# Point mutations in a minibinder against a Burkholderia DUF1804 protein

The starting design was a 93-residue helical minibinder, modelled against a DUF1804 family protein from the Burkholderia cepacia complex.

Target sequence: MSKSHATRTVVRNAVIRGQTLKDAATRAGVDYSTARRWRIEAAKQGDDWYRIRQLASVSPSEIGASQQAILKRAVDAYEATLNEIIEDRTMPPIQRAEALAALIHKLGALQVPIRPRKT

Starting binder: EEEEEEELEIYLEQIYDDMKELLEDGLKNAEEEVEEDGDDEELKEIIKLLKGKLKVLKKAEKARFKKDPEDFLDFVIDFIADTIDVLKYYYNQ

In silico complex, binder last:
């Protein structure tokens, strides 16, 4: 087994255990772009590291899974609201501004880091 | 009618302040991460996007949202859509 294959397995297992792809790559001495390519290629072959991590985290980290599910629901709801604003051609400018102001405020209140979490 | 125009301007100012804070905080966080990992091409593209949006926002403060509130609101819509896409990337990793 080649050295790069062994390194790929190390990155894979670290991601599955809950490390960010960036942290797993850094600890393994691999560029993030290389690790991202590996993750995407693996996913195309049915080895979806993020799905495996999600399934593995149901038992040991219920709080982490709940927060991600809550975040996903909030973002999906905000996207739906944005689409309603875009599609409503009768919305007066003041109502549109009010709705957009509320969306921006809600996005700021999510308190989610824009970058992957470090571990 | 005059009250509606004043209320609209208050919302536009609030939007400007909140977007500026989001962009500045996001840019600070992304730039700190690039210092730790200089080979992250996706993060470099995000920094470029955020810098561009901040430049347009600062230029729009005086000219765009007072002269053409609808054009400013279109920029806001694009900003929110891009922010949502970034968040989806984050939680789908």
């Amino acid at each position: 087994m080649s050295k790069s294959h062994a390194t790929r397995t190390v990155v894979r297992n670290a991601v599955i255990r809950g490390q960010t792809l960036k942290d797993a790559a850094t600890r393994a001495g691999v560029d993030y772009s290389t690790a991202r390519r590996w993750r995407i290629e693996a996913a195309k072959q049915g080895d979806d590291w993020y799905r495996i991590r999600q399934l593995a985290s149901v038992s040991p980290s219920e709080i982490g899974a709940s927060q991600q599910a809550i975040l996903k629901r909030a973002v999906d709801a905000y996207e739906a609201t944005l689409n309603e604003i875009i599609e409503d051609r009768t919305m007066p400018p003041i109502q549109r501004a009010e709705a957009l102001a509320a969306l921006i405020h809600k996005l700021g209140a999510l308190q989610v880091p824009i970058r992957p979490r470090k571990t | 009618e005059e009250e509606e125009e004043e209320e609209l301007e208050i919302y536009l100012e609030q939007i400007y302040d909140d977007m500026k804070e989001l962009l500045e905080d996001g840019l600070k966080n992304a730039e700190e991460e690039v210092e730790e990992d200089g080979d992250d091409e996706e993060l470099k593209e995000i920094i470029k996007l955020l810098k561009g949006k901040l430049k347009v926002l600062k230029k729009a403060e005086k000219a765009r949202f007072k002269k053409d509130p609808e054009d400013f609101l279109d920029f806001v819509i694009d900003f929110i859509a891009d922010t949502i896409d970034v968040l989806k990337y984050y939680y789908n990793q």

Binder helix 1 lay along the target from Pro93 to Gly108. Helix 3 covered target Leu100, Ile104 and Leu107 and the stretch from Leu71 to Ile86, where binder Lys88 formed a salt bridge with target Glu79.

All structures and effects described here were predicted, and binding was never measured. Each mutant was made from, and compared with, the best design up to that point, called the reference.

## Glu36 to Pro, Asp40 to Asn, Leu73 to Glu

This combination was computed to be unfavorable. In helix 3, Glu73 formed a salt bridge with target Arg96 but lost leucine's contacts with target Ala97 and Leu100, possibly a poor exchange on a greasy surface. Positions 36 and 40 had no lasting target contacts, although proline could also have strained helix 1.

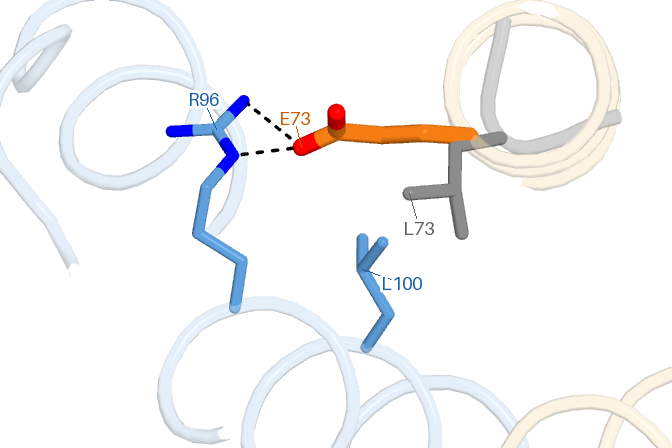
Leu73 to Glu beside target Arg96 and Leu100, with the old side chain gray, the new one orange and target residues blue. These views use one predicted model apiece and draw its polar contacts as dashes; some don't hold up in repeat predictions, and the text doesn't count them.

## Ile84 to Val, Leu87 to Asp, Tyr91 to His

Predicted affinity decreased sharply with these helix 3 mutations. Asp87 gave up target Val75 and put its negative charge near target Glu79, while His91 lost tyrosine's hold on target Leu71, Lys72 and Val75. Val84 moved to target Tyr78, Leu107 and Ile114. Lost nonpolar contact and charge repulsion probably both contributed.

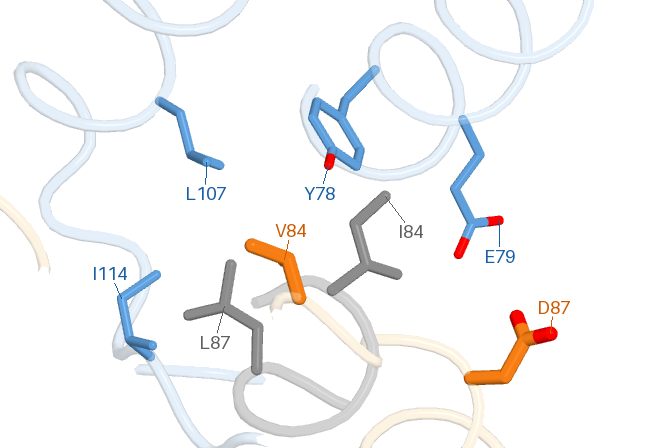
Ile84 to Val and Leu87 to Asp, with target Tyr78, Glu79, Leu107 and Ile114.

## Glu36 to Arg

The mutation was computed to be neutral. Glu36, in helix 1, had no regular partner. Arginine brought a positive charge near target Arg115, apparently at little cost.

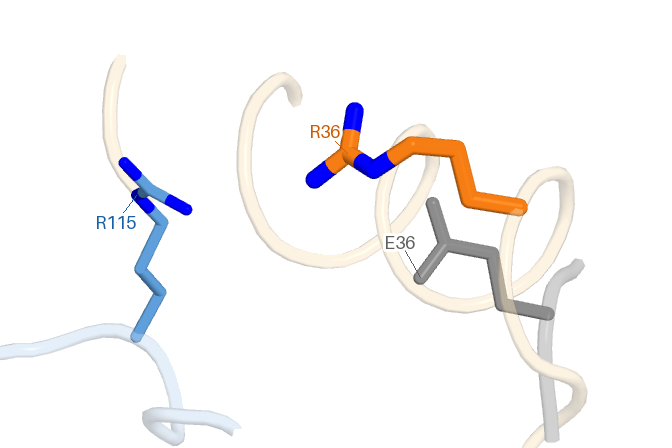
Glu36 to Arg near target Arg115.

## Leu8 to Ala, Glu33 to Asp, Ile77 to Asn

This mutant was a much poorer predicted binder. In helix 1, Ala8 no longer reached target Pro93, and Asp33 lost a marginal contact with target Arg115 and Pro116. In helix 3, Asn77 stayed against target Leu82 and Ile86 but lost Leu100. A polar amide probably suited that patch badly, though it was not tested alone.

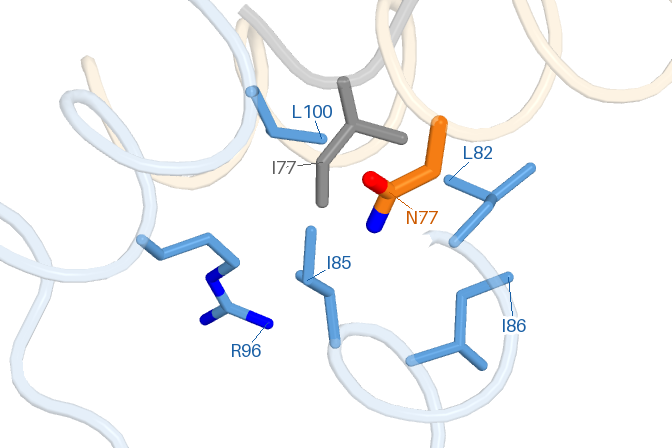
Ile77 to Asn among target Leu82, Ile86 and Leu100.

## Leu43 to Ile

Predicted affinity was essentially unchanged. Neither isomer engaged the target from this helix 2 position.

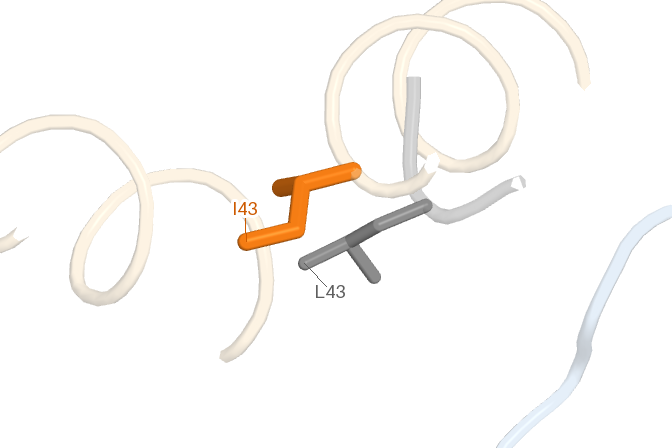
Leu43 to Ile, with no target residue close enough to draw.

## Met19 to Ile, Glu36 to Lys, Tyr89 to Lys

These mutations were expected to reduce affinity severely. No reliable bound arrangement emerged, so contacts could not explain the result. Of the original residues, only Met19 in helix 1 had consistently touched the target, at Ile104.

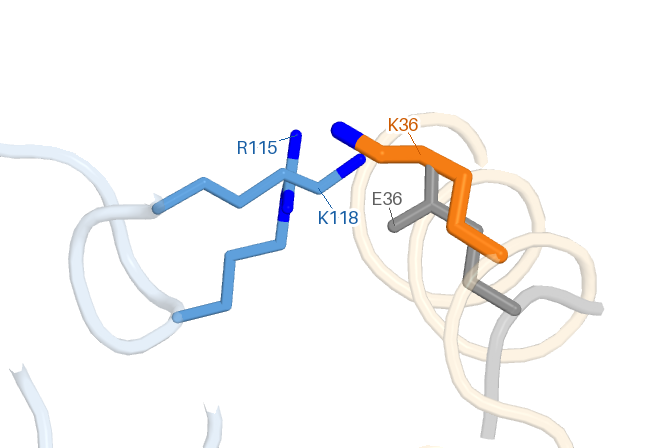
Glu36 to Lys, overlaid on the earlier complex near target Arg115 and Lys118.

## Met19 to Val

The mutant was neither a better nor a poorer predicted binder. Valine kept the contact with target Ile104, suggesting that a smaller hydrophobic side chain sufficed.

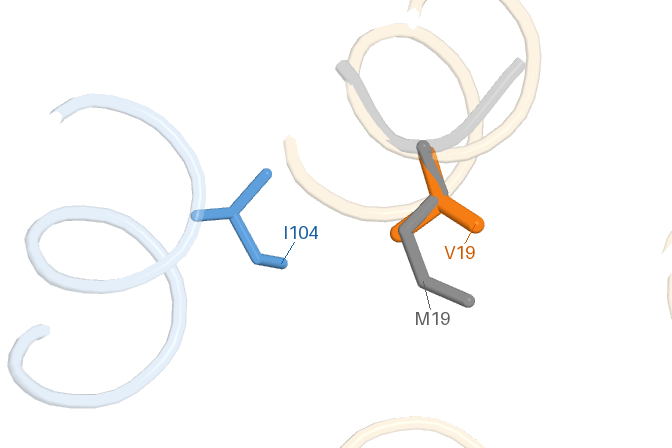
Met19 to Val beside target Ile104.

## Glu7 to Tyr, Leu73 to Met, Tyr91 to Leu

Predicted affinity increased, and this mutant became the reference. Flexible, nonpolar Met73 retained target Arg96, Ala97 and Leu100 and added Pro93. Leu91 kept target Leu71, lost Lys72 and Val75, and made a backbone hydrogen bond with target Gln68. Tyr7, in helix 1, touched target Ile94 as glutamate had. This comparison could not apportion the gain.

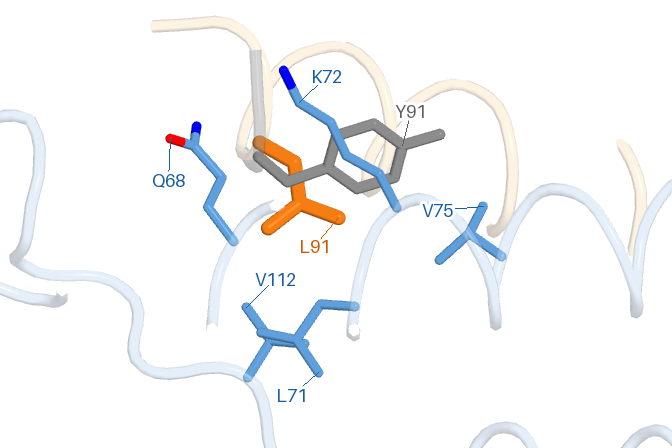
Tyr91 to Leu, with target Gln68, Leu71, Lys72 and Val75.

## Tyr7 to Glu

The reversion left predicted affinity about level. Both residues rested against target Ile94, implying that the preceding gain came from Met73, Leu91 or both. The reference kept Tyr7.

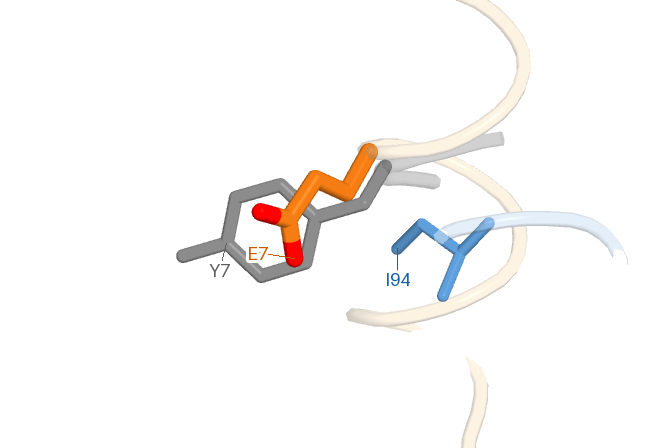
Tyr7 to Glu beside target Ile94.

## Glu36 to Val

No appreciable effect on affinity was computed. Like glutamate, valine found no lasting partner, so the charge appeared dispensable.

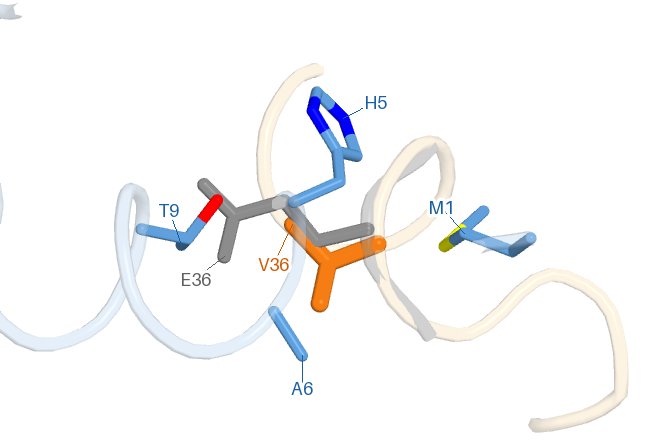
Glu36 to Val, with target Met1, His5, Ala6 and Thr9.

## Glu4 to Leu, Tyr11 to Arg, Gln93 to Arg

Together, these were computed to be neutral. In helix 1, Leu4 firmed up a glancing contact with target Ile94, while Arg11 traded target Ile94 and Ala97 for a salt bridge with Glu98. At the binder's C-terminus, Arg93 lost glutamine's contact with target Arg117. Gains and losses may have cancelled.

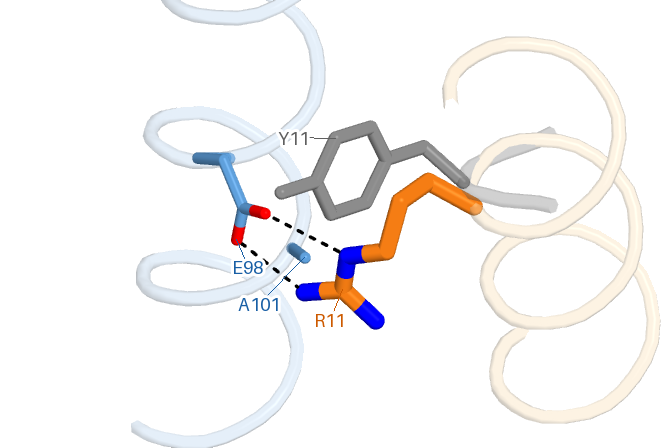
Tyr11 to Arg near target Glu98 and Ala101.

## Ile84 to Lys

This single mutation was computed to be strongly unfavorable. Lysine stayed against target Glu79 without forming a salt bridge and lost target Tyr78. Binder Asn92 also lost its hydrogen bond to target Lys72. The largely nonpolar surroundings probably accommodated a charge poorly.

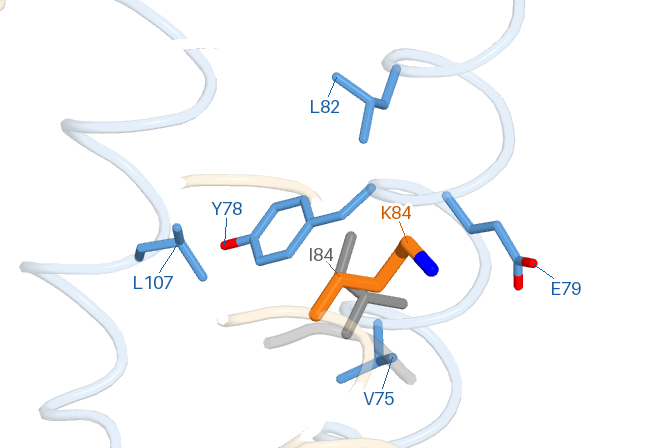
Ile84 to Lys among target Val75, Tyr78, Glu79, Leu82 and Leu107.

## Tyr11 to Arg

Alone, this mutation was not expected to alter affinity much. Arginine again left target Ile94 and Ala97 and paired with Glu98, which also gained a hydrogen bond from binder Tyr7. These polar contacts seemed to offset the lost ring.

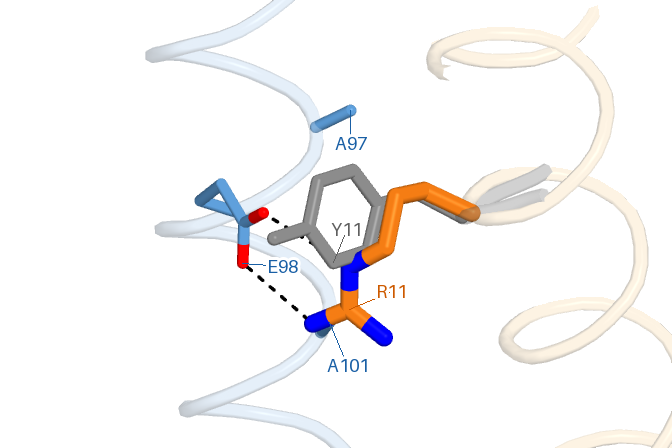
Tyr11 to Arg, with target Ala97, Glu98 and Ala101.

## Asp37 to Tyr

Predicted affinity held steady. In the loop after helix 1, aspartate had lacked a consistent partner. Tyrosine reached target Tyr50, but the added contact brought no evident benefit.

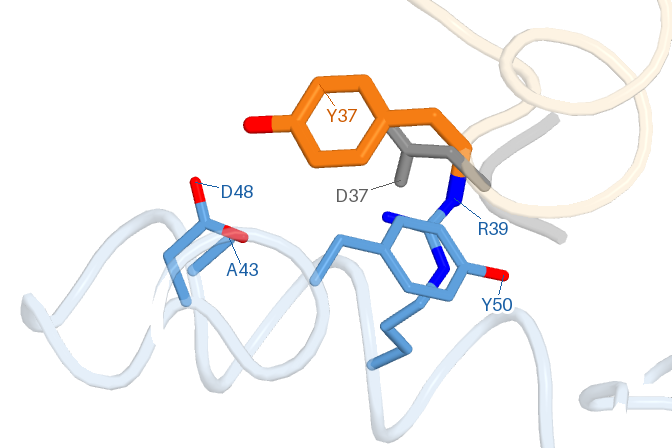
Asp37 to Tyr near target Arg39, Ala43 and Tyr50.

## Glu36 to Asp

The shorter acid was expected to enhance affinity and was carried forward. Asp36 itself made no persistent contact in this model, but the binder settled differently. Binder Asn29 gained target Pro113 and a hydrogen bond to Arg115, and binder Leu50 met target Pro116. The benefit may therefore have been indirect.

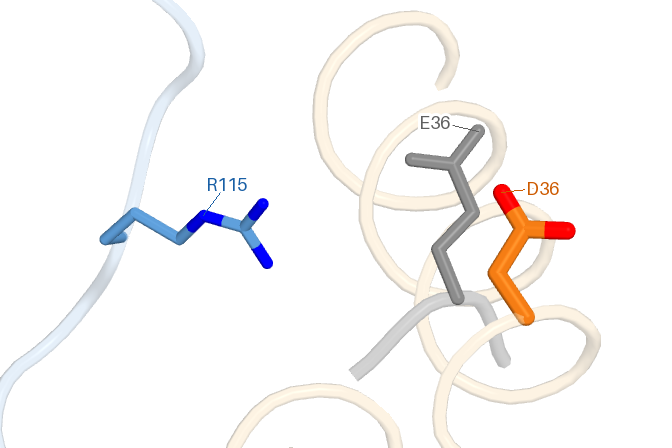
Glu36 to Asp near target Arg115.

## Val86 to Ala

This mutant was a better predicted binder and became the reference. Alanine, in helix 3, preserved the contact with target Arg117. Binder Tyr89 now also reached Arg117, and binder Leu50 gained target Ile114, although binder Asn92 lost its bond to target Lys72. The smaller side chain may have made room for the target's C-terminal loop.

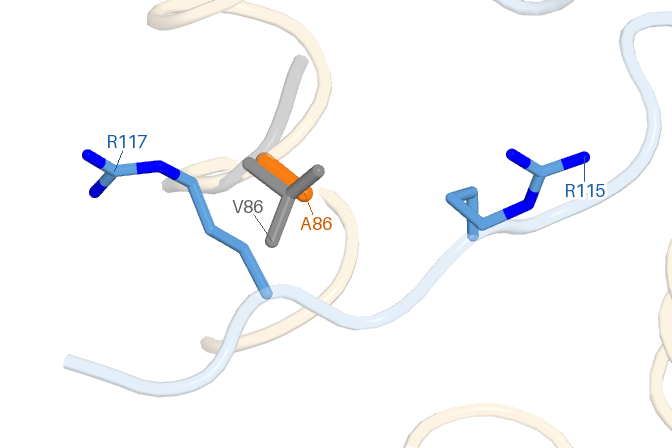
Val86 to Ala, with target Arg115 and Arg117.

## Tyr89 to Lys

Predicted affinity decreased. Tyrosine, in helix 3, had lain against target Arg117, whereas lysine made no stable contact. An aromatic ring can stack with arginine, and a second positive charge plausibly suited it less.

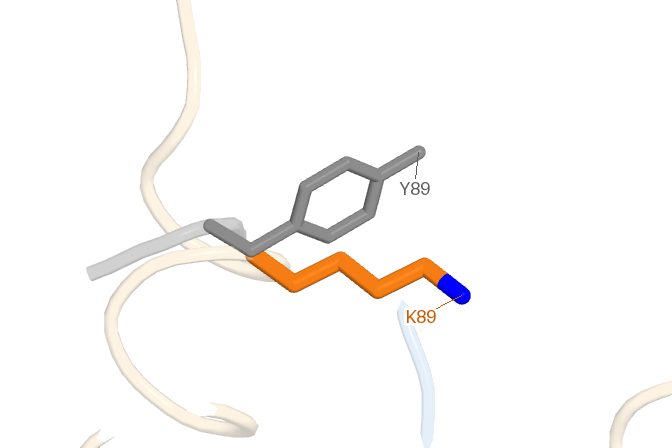
Tyr89 to Lys, with no target residue near enough to show.

## Asp18 to Ser

The computed effect was negligible. Serine only grazed target Ile104, which aspartate had contacted from helix 1. Binder Ile15 picked up Ile104, perhaps compensating.

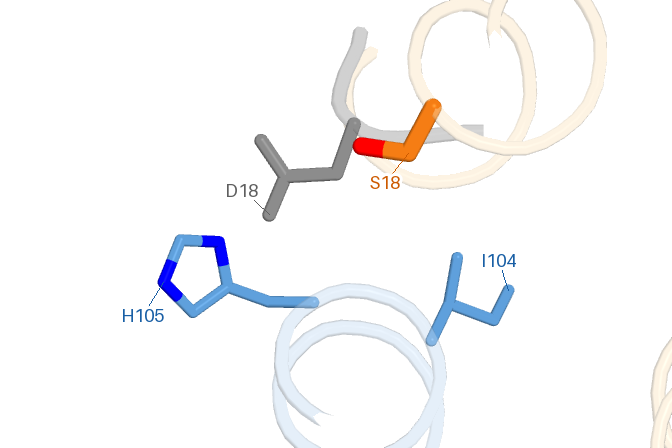
Asp18 to Ser beside target Ile104 and His105.

## Glu35 to Asp, Asp37 to Asn, Leu49 to Phe

The combination was computed to be highly unfavorable. By now Asp37 touched target Arg36 and formed a salt bridge with target Arg39, and neutral asparagine lost both. Asp35 lost faint contacts with target Tyr32 and Arg36, while Phe49 in helix 2 kept target Pro116. Binder Asn29 also detached from target Pro113 and Arg115. The broken salt bridge was a plausible cause, but was not isolated.

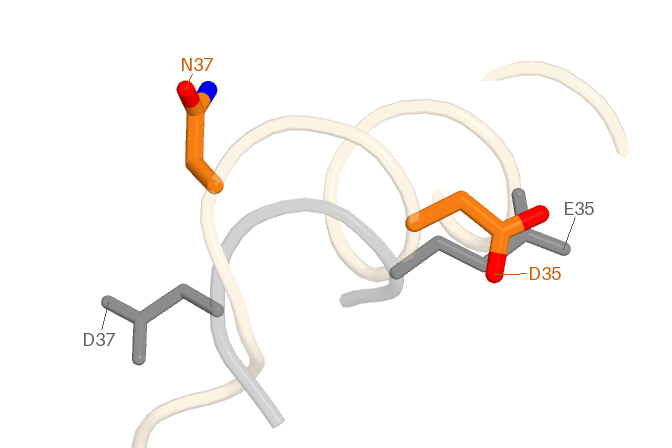
Asp37 to Asn and Glu35 to Asp, with no target residue within drawing range.

## The resulting design

The best design carried Tyr7, Asp36, Met73, Ala86 and Leu91. It was a far better predicted binder than the start, with a confidently modelled interface in which Asp36 now hydrogen-bonded with target Tyr32 and Tyr50.

Final binder: EEEEEEYLEIYLEQIYDDMKELLEDGLKNAEEEVEDDGDDEELKEIIKLLKGKLKVLKKAEKARFKKDPEDFMDFVIDFIADTIDALKYYLNQ

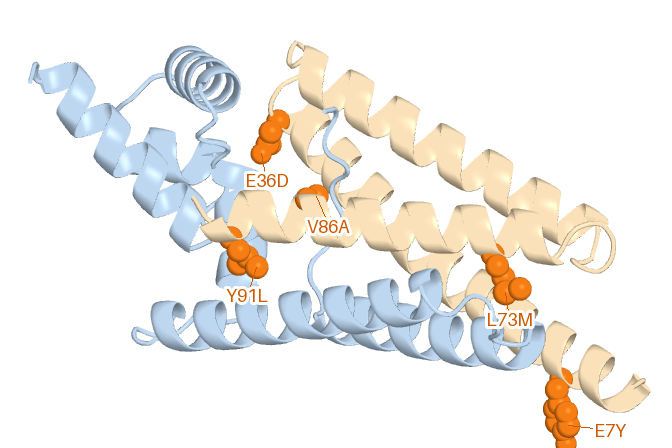
The final complex, with the target pale blue, the binder pale orange and the side chains that differ from the start as orange spheres.

## What the predictions favored

The predictions favored a nonpolar face on helix 3. Binder Met73, Val76, Ile77 and Ile80 covered target Leu82, Ile86, Leu100 and Ile104, while Ile84, Leu87 and Leu91 followed target Tyr78, Val75 and Leu71. Lysine at 84 was sufficient for a large predicted loss. Polar or charged residues at 73, 77, 87 and 91 also appeared in poorer predicted binders, though only alongside other mutations.

Along the target's C-terminal loop, the models favored a small residue at binder position 86 and tyrosine over lysine at 89, both against target Arg117. Binder Asn29 hydrogen-bonded to target Arg115, and Leu50 offered nonpolar contact to target Ile114 and Pro116.

Aspartate did best among the residues tried at binder position 36. Acidic Glu33, Asp37, Asp40 and Glu45 paired with target Arg115, Arg39 and Lys118 in the final model, so removing those charges would call for caution. Binder positions 7, 11, 18, 19 and 43 tolerated the single substitutions tried, with little change in predicted affinity.